Side-chain requirements for a minibinder against a Vibrionaceae aminopeptidase

The target was an aminopeptidase from Vibrionaceae, represented by a sequence that may be a single domain of the enzyme. Its binding site was largely helical, with contributions from a strand and loops, and combined hydrophobic side chains with several acidic ones.

Target sequence: MSLFSVIEFDKEVGRIIFAIPEFDFDTFNGMGKQLVSAMDAKVIEQQVDADLHSWLIDFEGTHLMLRAEHYSNSVWLESLSSGEALDELSFIVGLF

Starting binder, 63 residues in two helices: SIEEEIEATEELIRQLKKLGFKLFKIVQAGGPGAAQAAIEFERAMRELAEAQEELEYLRRAAQ

A model of the two together, with the target as the first chain:
Amino acid sequence: MSLFSVIEFDKEVGRIIFAIPEFDFDTFNGMGKQLVSAMDAKVIEQQVDADLHSWLIDFEGTHLMLRAEHYSNSVWLESLSSGEALDELSFIVGLF
Amino acid sequence: SIEEEIEATEELIRQLKKLGFKLFKIVQAGGPGAAQAAIEFERAMRELAEAQEELEYLRRAAQ
């Protein structure tokens, strides 16, 4: 019963853009952890610069970056290098 | 106890996601086992959805 869905999966770039229907900037930490748990991934490191959340996460031994931008109310997951982790991202898309 | 049931269900979910990804990779490789792996993948994903529903029920019951 996930509140999350996928808006776009760009395989070339290695990016998944999520829809989060009731996104509140002040509650992103809780929402982000729910999203990471839905992937069965672990948060390794969290950074916040101004309105950008950047979380390094581990999925099955592969590091990915979860980002949330307050200004645009955007949440996306991306590989660390373009074209990498395609199997991981493709599987994650199918969980939503 | 209900807490023990929650923990067991969480572990089942973790294992089903790991199995799902393992099967997914076999399907993507496209070798002679891919068709069977696809059947098993669909089963694992169905069991995952059921376990996730059970976890939600248990968490509400434990509130």

All structures and binding outcomes described here were computed by a predictive model, and none was measured.

In the starting model, the binder's first helix placed Lys17 against target Asp40, Phe21 against target Phe59, Glu60, Asp87, Glu88 and Phe91, and Phe24 against target Asp87, Ser90 and Phe91. Binder Phe41 and Met45 reached target Phe91 from the second helix. Each design was made from, and compared with, the best sequence so far, termed the baseline.

The first design, K18R/F21A/K25R/Q28M, gave a large predicted loss, and the binder could no longer be placed reliably on the target. Binder Lys18, Lys25 and Gln28 had only grazed the site's acidic residues, whereas Phe21 had lain against both target Phe59 and Phe91. Removal of that ring was the likeliest cause, although the swap was not isolated.

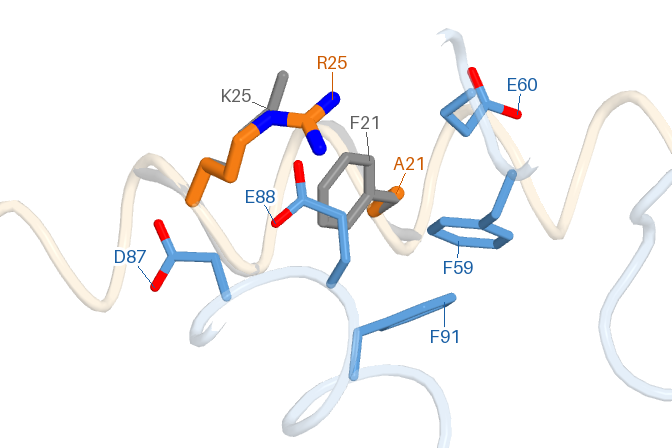
F21A and K25R overlaid on the earlier pose, with old side chains in gray, new ones in orange, and target Phe59, Glu60, Asp87, Glu88 and Phe91 in blue. In every panel, a dashed line is a polar contact in that particular model; the text follows the consensus of the predictions, so the two can differ.

With A35P/R43Q/R59E/A61L, predicted affinity fell sharply. None of these second-helix positions had made steady contact with the target, yet no dependable complex emerged. Proline lacks a backbone amide hydrogen and may have distorted the start of the helix, but the contacts themselves offered no explanation.

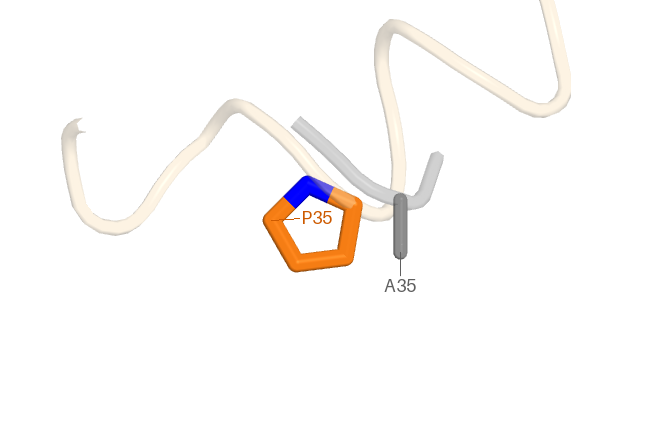
A35P, with no target residue near enough to be drawn.

K17E/K18R/F21I was predicted to weaken binding, and left the binding mode uncertain. Binder Lys17 had donated hydrogen bonds to the backbone of target Ser37 and Ala38. Glutamate could not do so and would bring a negative charge toward target Asp40, while isoleucine at binder position 21 would lack the broad face of phenylalanine. Either change could have contributed.

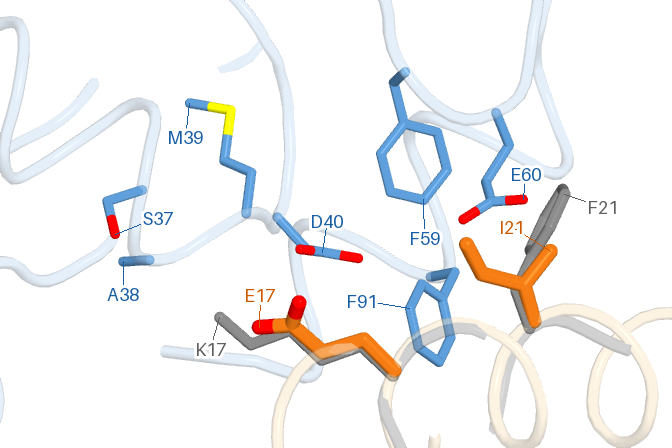
F21I and K17E on the earlier pose, with target residues including Ser37, Ala38, Asp40, Phe59 and Phe91.

The single swap E7R left predicted affinity essentially unchanged. Neither glutamate nor arginine at this first-helix position engaged the target steadily, and the charge reversal was not retained.

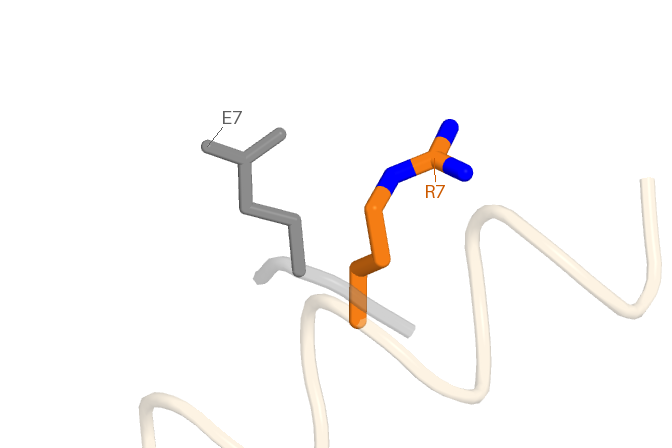
E7R, with no target residue within drawing range.

A large predicted loss followed K18H/G20V/F41V/R60M, for which no convincing bound arrangement was found. Binder Gly20 had skimmed target Phe91 and binder Phe41 had rested on it, so the valines may have crowded that ring in one place and withdrawn support in another. Binder Lys18 had been marginal to the interface, and Arg60 outside it.

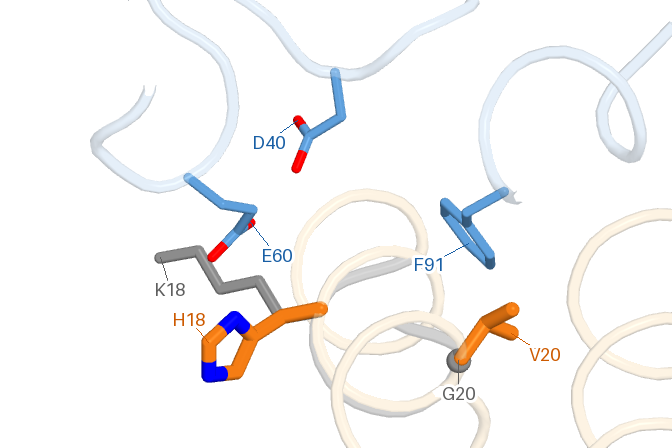
K18H and G20V superimposed on the earlier pose, beside target Asp40, Glu60 and Phe91.

R60A made no appreciable difference to predicted binding and was not kept. Neither side chain made lasting contact from this position near the binder's C-terminus, suggesting that loss of the arginine had not driven the preceding result.

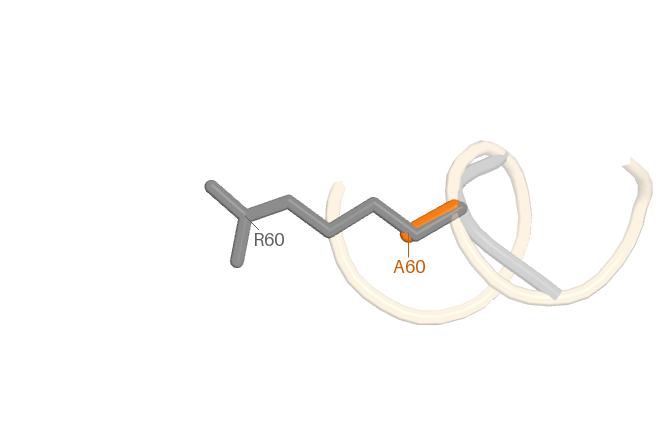
R60A, with the old binder laid onto the new pose and no target residue close enough to show.

Predicted affinity also held level with R14H/K17R/Q28K. Binder His14 formed a hydrogen bond to target Asp40, which Arg14 had only brushed. Binder Arg17 preserved the hydrogen bonds to the backbone of target Ser37 and Ala38, and binder Lys28 remained at the fringe of target Asp87. The added polar contact thus brought no net advantage in this combination, and the baseline stood.

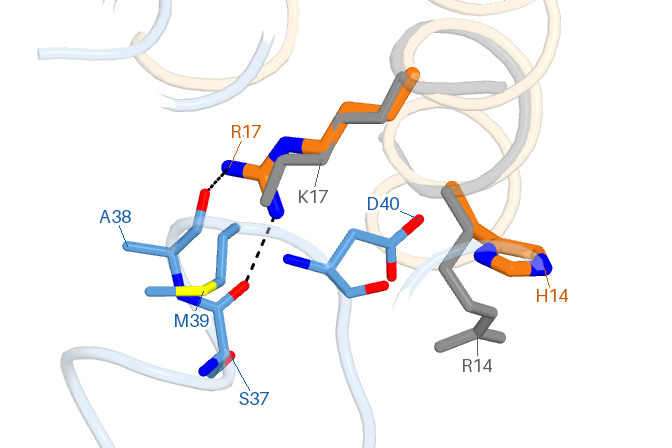
K17R and R14H beside target Ser37, Ala38, Met39 and Asp40.

F24L alone was predicted to weaken binding greatly. Binder Phe24 had lain across target Asp87, Ser90 and Phe91, whereas the leucine variant had no well-defined placement. Hydrophobicity was evidently insufficient here, and a flat ring probably fitted this helical surface better than a branched side chain.

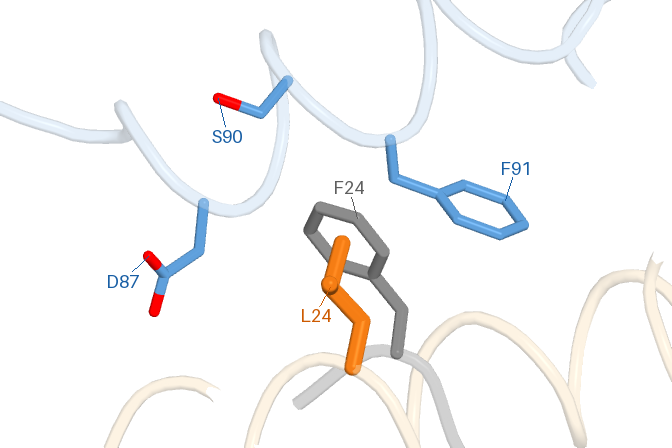
F24L with target Asp87, Ser90 and Phe91.

For K17W/F21K/F24N, predicted affinity fell steeply, and the model could not settle on a complex. The design exchanged both aromatic rings that had anchored the first helix for polar groups, and put a bulky indole where lysine had bonded to the target backbone. Lost packing around target Phe91 was a plausible cause, though the three effects could not be separated.

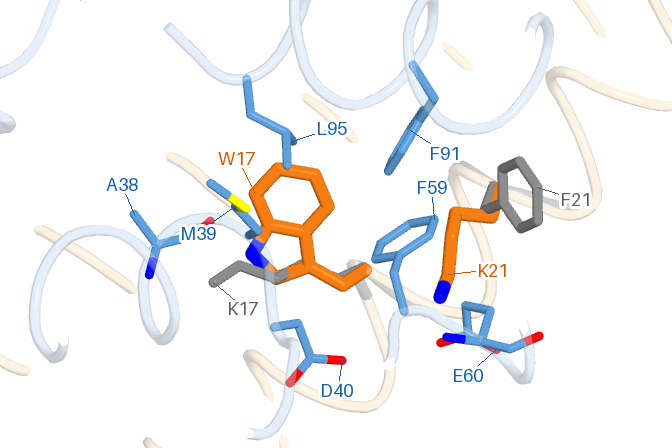
F21K and K17W on the earlier pose, with target residues including Met39, Asp40, Phe59, Phe91 and Leu95.

E5Q/E7R/F24H produced neither a predicted gain nor a loss, so the starting sequence remained the baseline. Binder positions 5 and 7 stayed out of the interface. Binder His24 kept the packing against target Asp87, Ser90 and Phe91, and added hydrogen bonds to Ser90 and the Asp87 backbone. Since histidine was tolerated where leucine was not, a planar ring appeared to matter more than hydrophobicity.

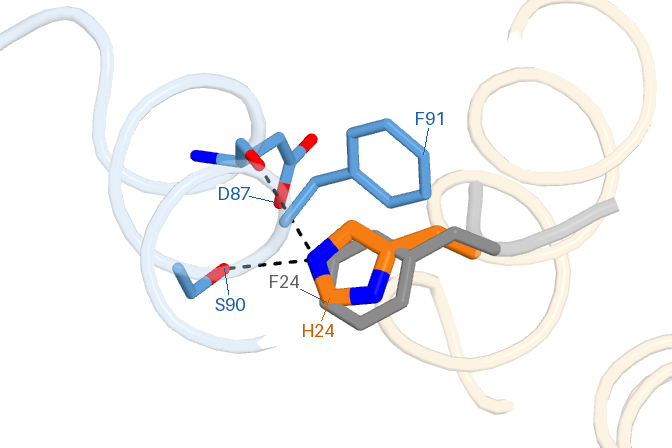
F24H with target Asp87, Ser90 and Phe91.

With K17I, predicted affinity rose, and this design became the baseline. Binder Ile17 gave up the hydrogen bonds to the backbone of target Ser37 and Ala38, stayed against Asp40, and gained contact with target Met39 and Phe91. Nonpolar packing seemingly outweighed the bonds made by a flexible lysine, which must compete with water.

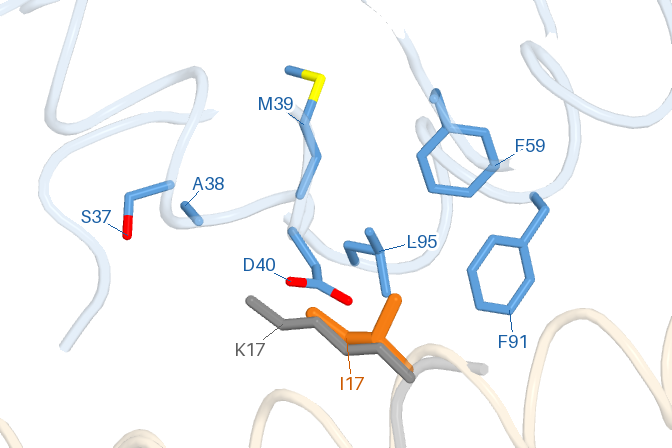
K17I among target Ser37, Ala38, Met39, Asp40, Phe59, Phe91 and Leu95.

On this background, R14N/M45I/E56L caused a large predicted loss, with no trustworthy binding mode. Binder Arg14 had leaned on target Asp40, binder Met45 had met target Phe91, and binder Glu56 had lightly touched target Met1 and Ser2. The shorter asparagine and isoleucine may have failed to reach their partners, but no single swap could be held responsible.

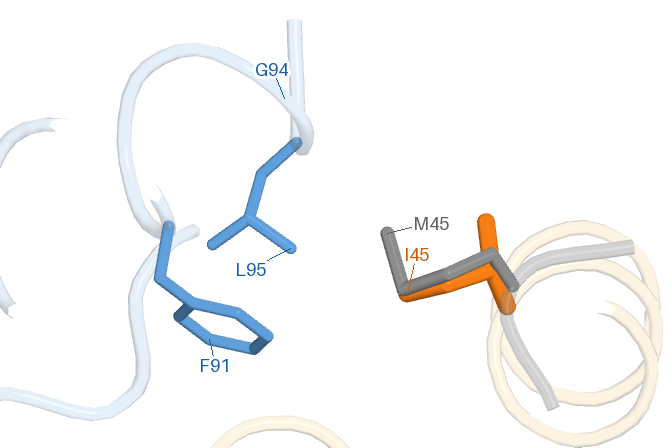
M45I near target Phe91, Gly94 and Leu95.

P32E/E40N/E47D yielded a large predicted gain, and all three swaps were carried forward. Binder position 32 lay in the connecting loop and positions 40 and 47 in the second helix, and none contacted the target steadily before or after. The contacts therefore did not explain the gain, although an effect on the binder's own conformation was possible.

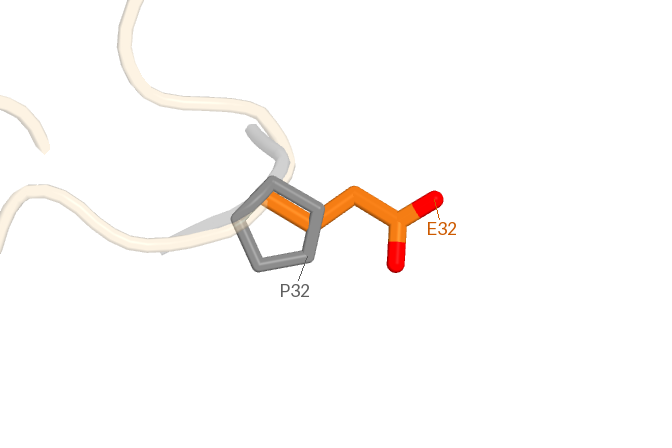
P32E, with no target residue close enough to appear.

L23H/G33D/R59E/A61L was predicted to strengthen binding further and became the baseline. These swaps, one in the first helix and three in the second, also lay outside the interface, leaving the gain unexplained by contacts. R59E and A61L had featured in the second design, so that earlier loss more probably involved A35P or R43Q, although the backgrounds differed.

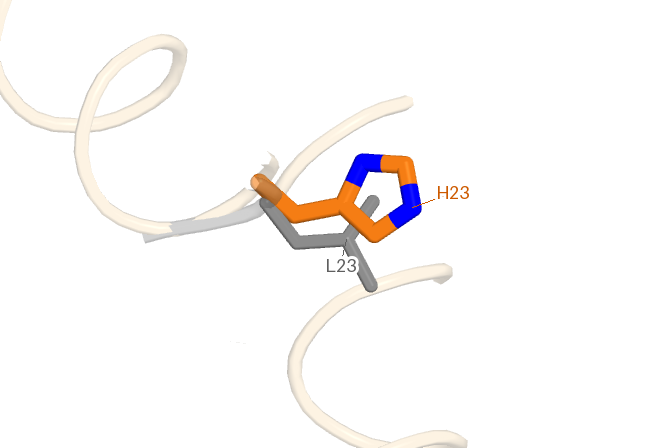
L23H, with no target residue in drawing distance.

Predicted affinity fell with M45Y, which was discarded. Binder Tyr45 formed a hydrogen bond to the backbone of target Gly94 but lost the contact that methionine had made with target Phe91. A flexible nonpolar chain fitted to that ring was apparently worth more than the new bond.

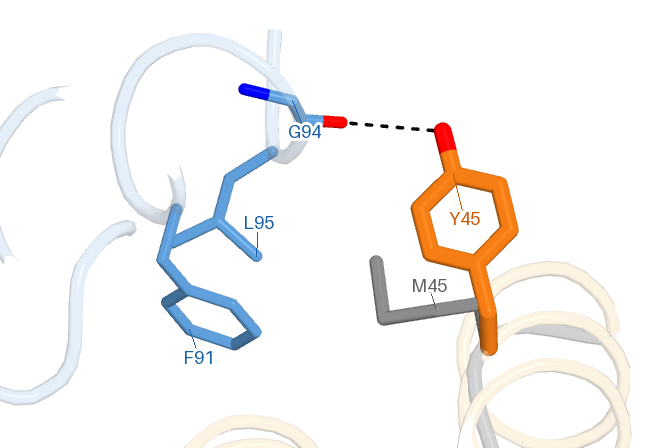
M45Y beside target Phe91, Gly94 and Leu95.

I17M/F21V/Q28L led to a large predicted loss and an unresolved binding orientation. In the baseline, binder Ile17 had contacted target Asp40 and Phe91, binder Phe21 had spanned target Phe59, Glu60, Glu88 and Phe91, and binder Gln28 had rested on target Asp87. Valine was probably too small to replace the ring, though the other swaps may have contributed.

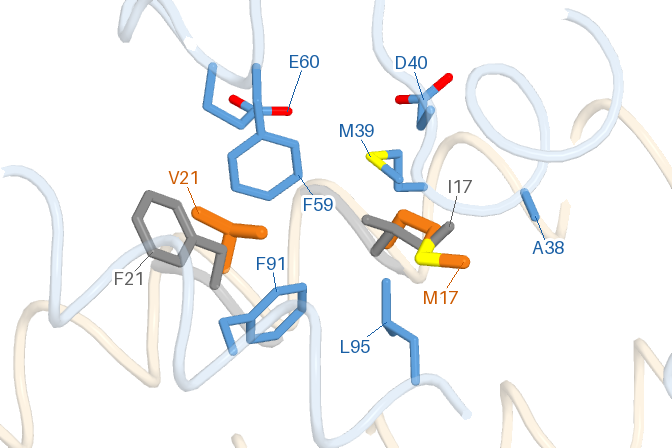
I17M and F21V on the earlier pose, with target residues including Asp40, Phe59, Glu60 and Phe91.

The best design overall therefore carried K17I/L23H/P32E/G33D/E40N/E47D/R59E/A61L. It showed a large predicted gain over the starting binder, and its interface was modelled with confidence.

Final sequence: SIEEEIEATEELIRQLIKLGFKHFKIVQAGGEDAAQAAINFERAMRDLAEAQEELEYLERLAQ

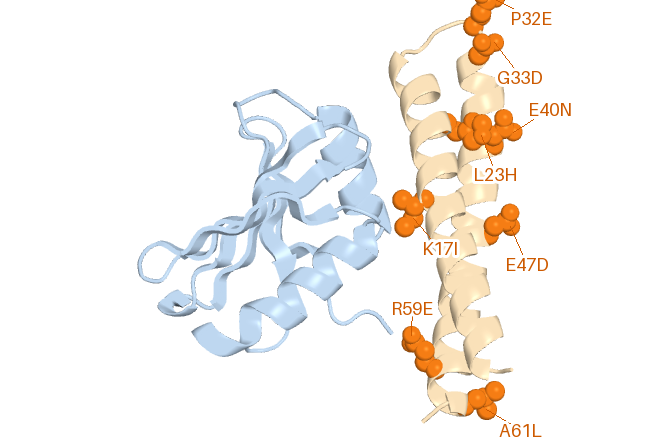
The whole final complex, with the target in pale blue, the binder in pale orange, and side chains that differ from the start as orange spheres.

Taken together, the predictions favored a binder that surrounded target Phe91 with Ile17, Phe21 and Phe24 from its first helix and Phe41 and Met45 from its second. They preferred nonpolar isoleucine to lysine at position 17, a flat ring (phenylalanine or histidine) to leucine at 24, and methionine to tyrosine at 45. Every design lacking Phe21 or Phe41 lost predicted affinity, although each also carried other swaps. At the rim of the final model, binder Arg14 lay against target Asp40 and binder Lys18 formed a salt bridge with it, binder Gln28 met target Asp87, and binder Glu56 hydrogen-bonded to the backbone of target Met1.

The predictions argued against replacing the central rings with smaller or non-aromatic side chains, against trading contact with target Phe91 for a hydrogen bond and, more tentatively, against proline within the second helix or an acidic residue facing target Asp40. With that core intact, they also favored some combinations of swaps away from the interface, for reasons the contacts did not reveal.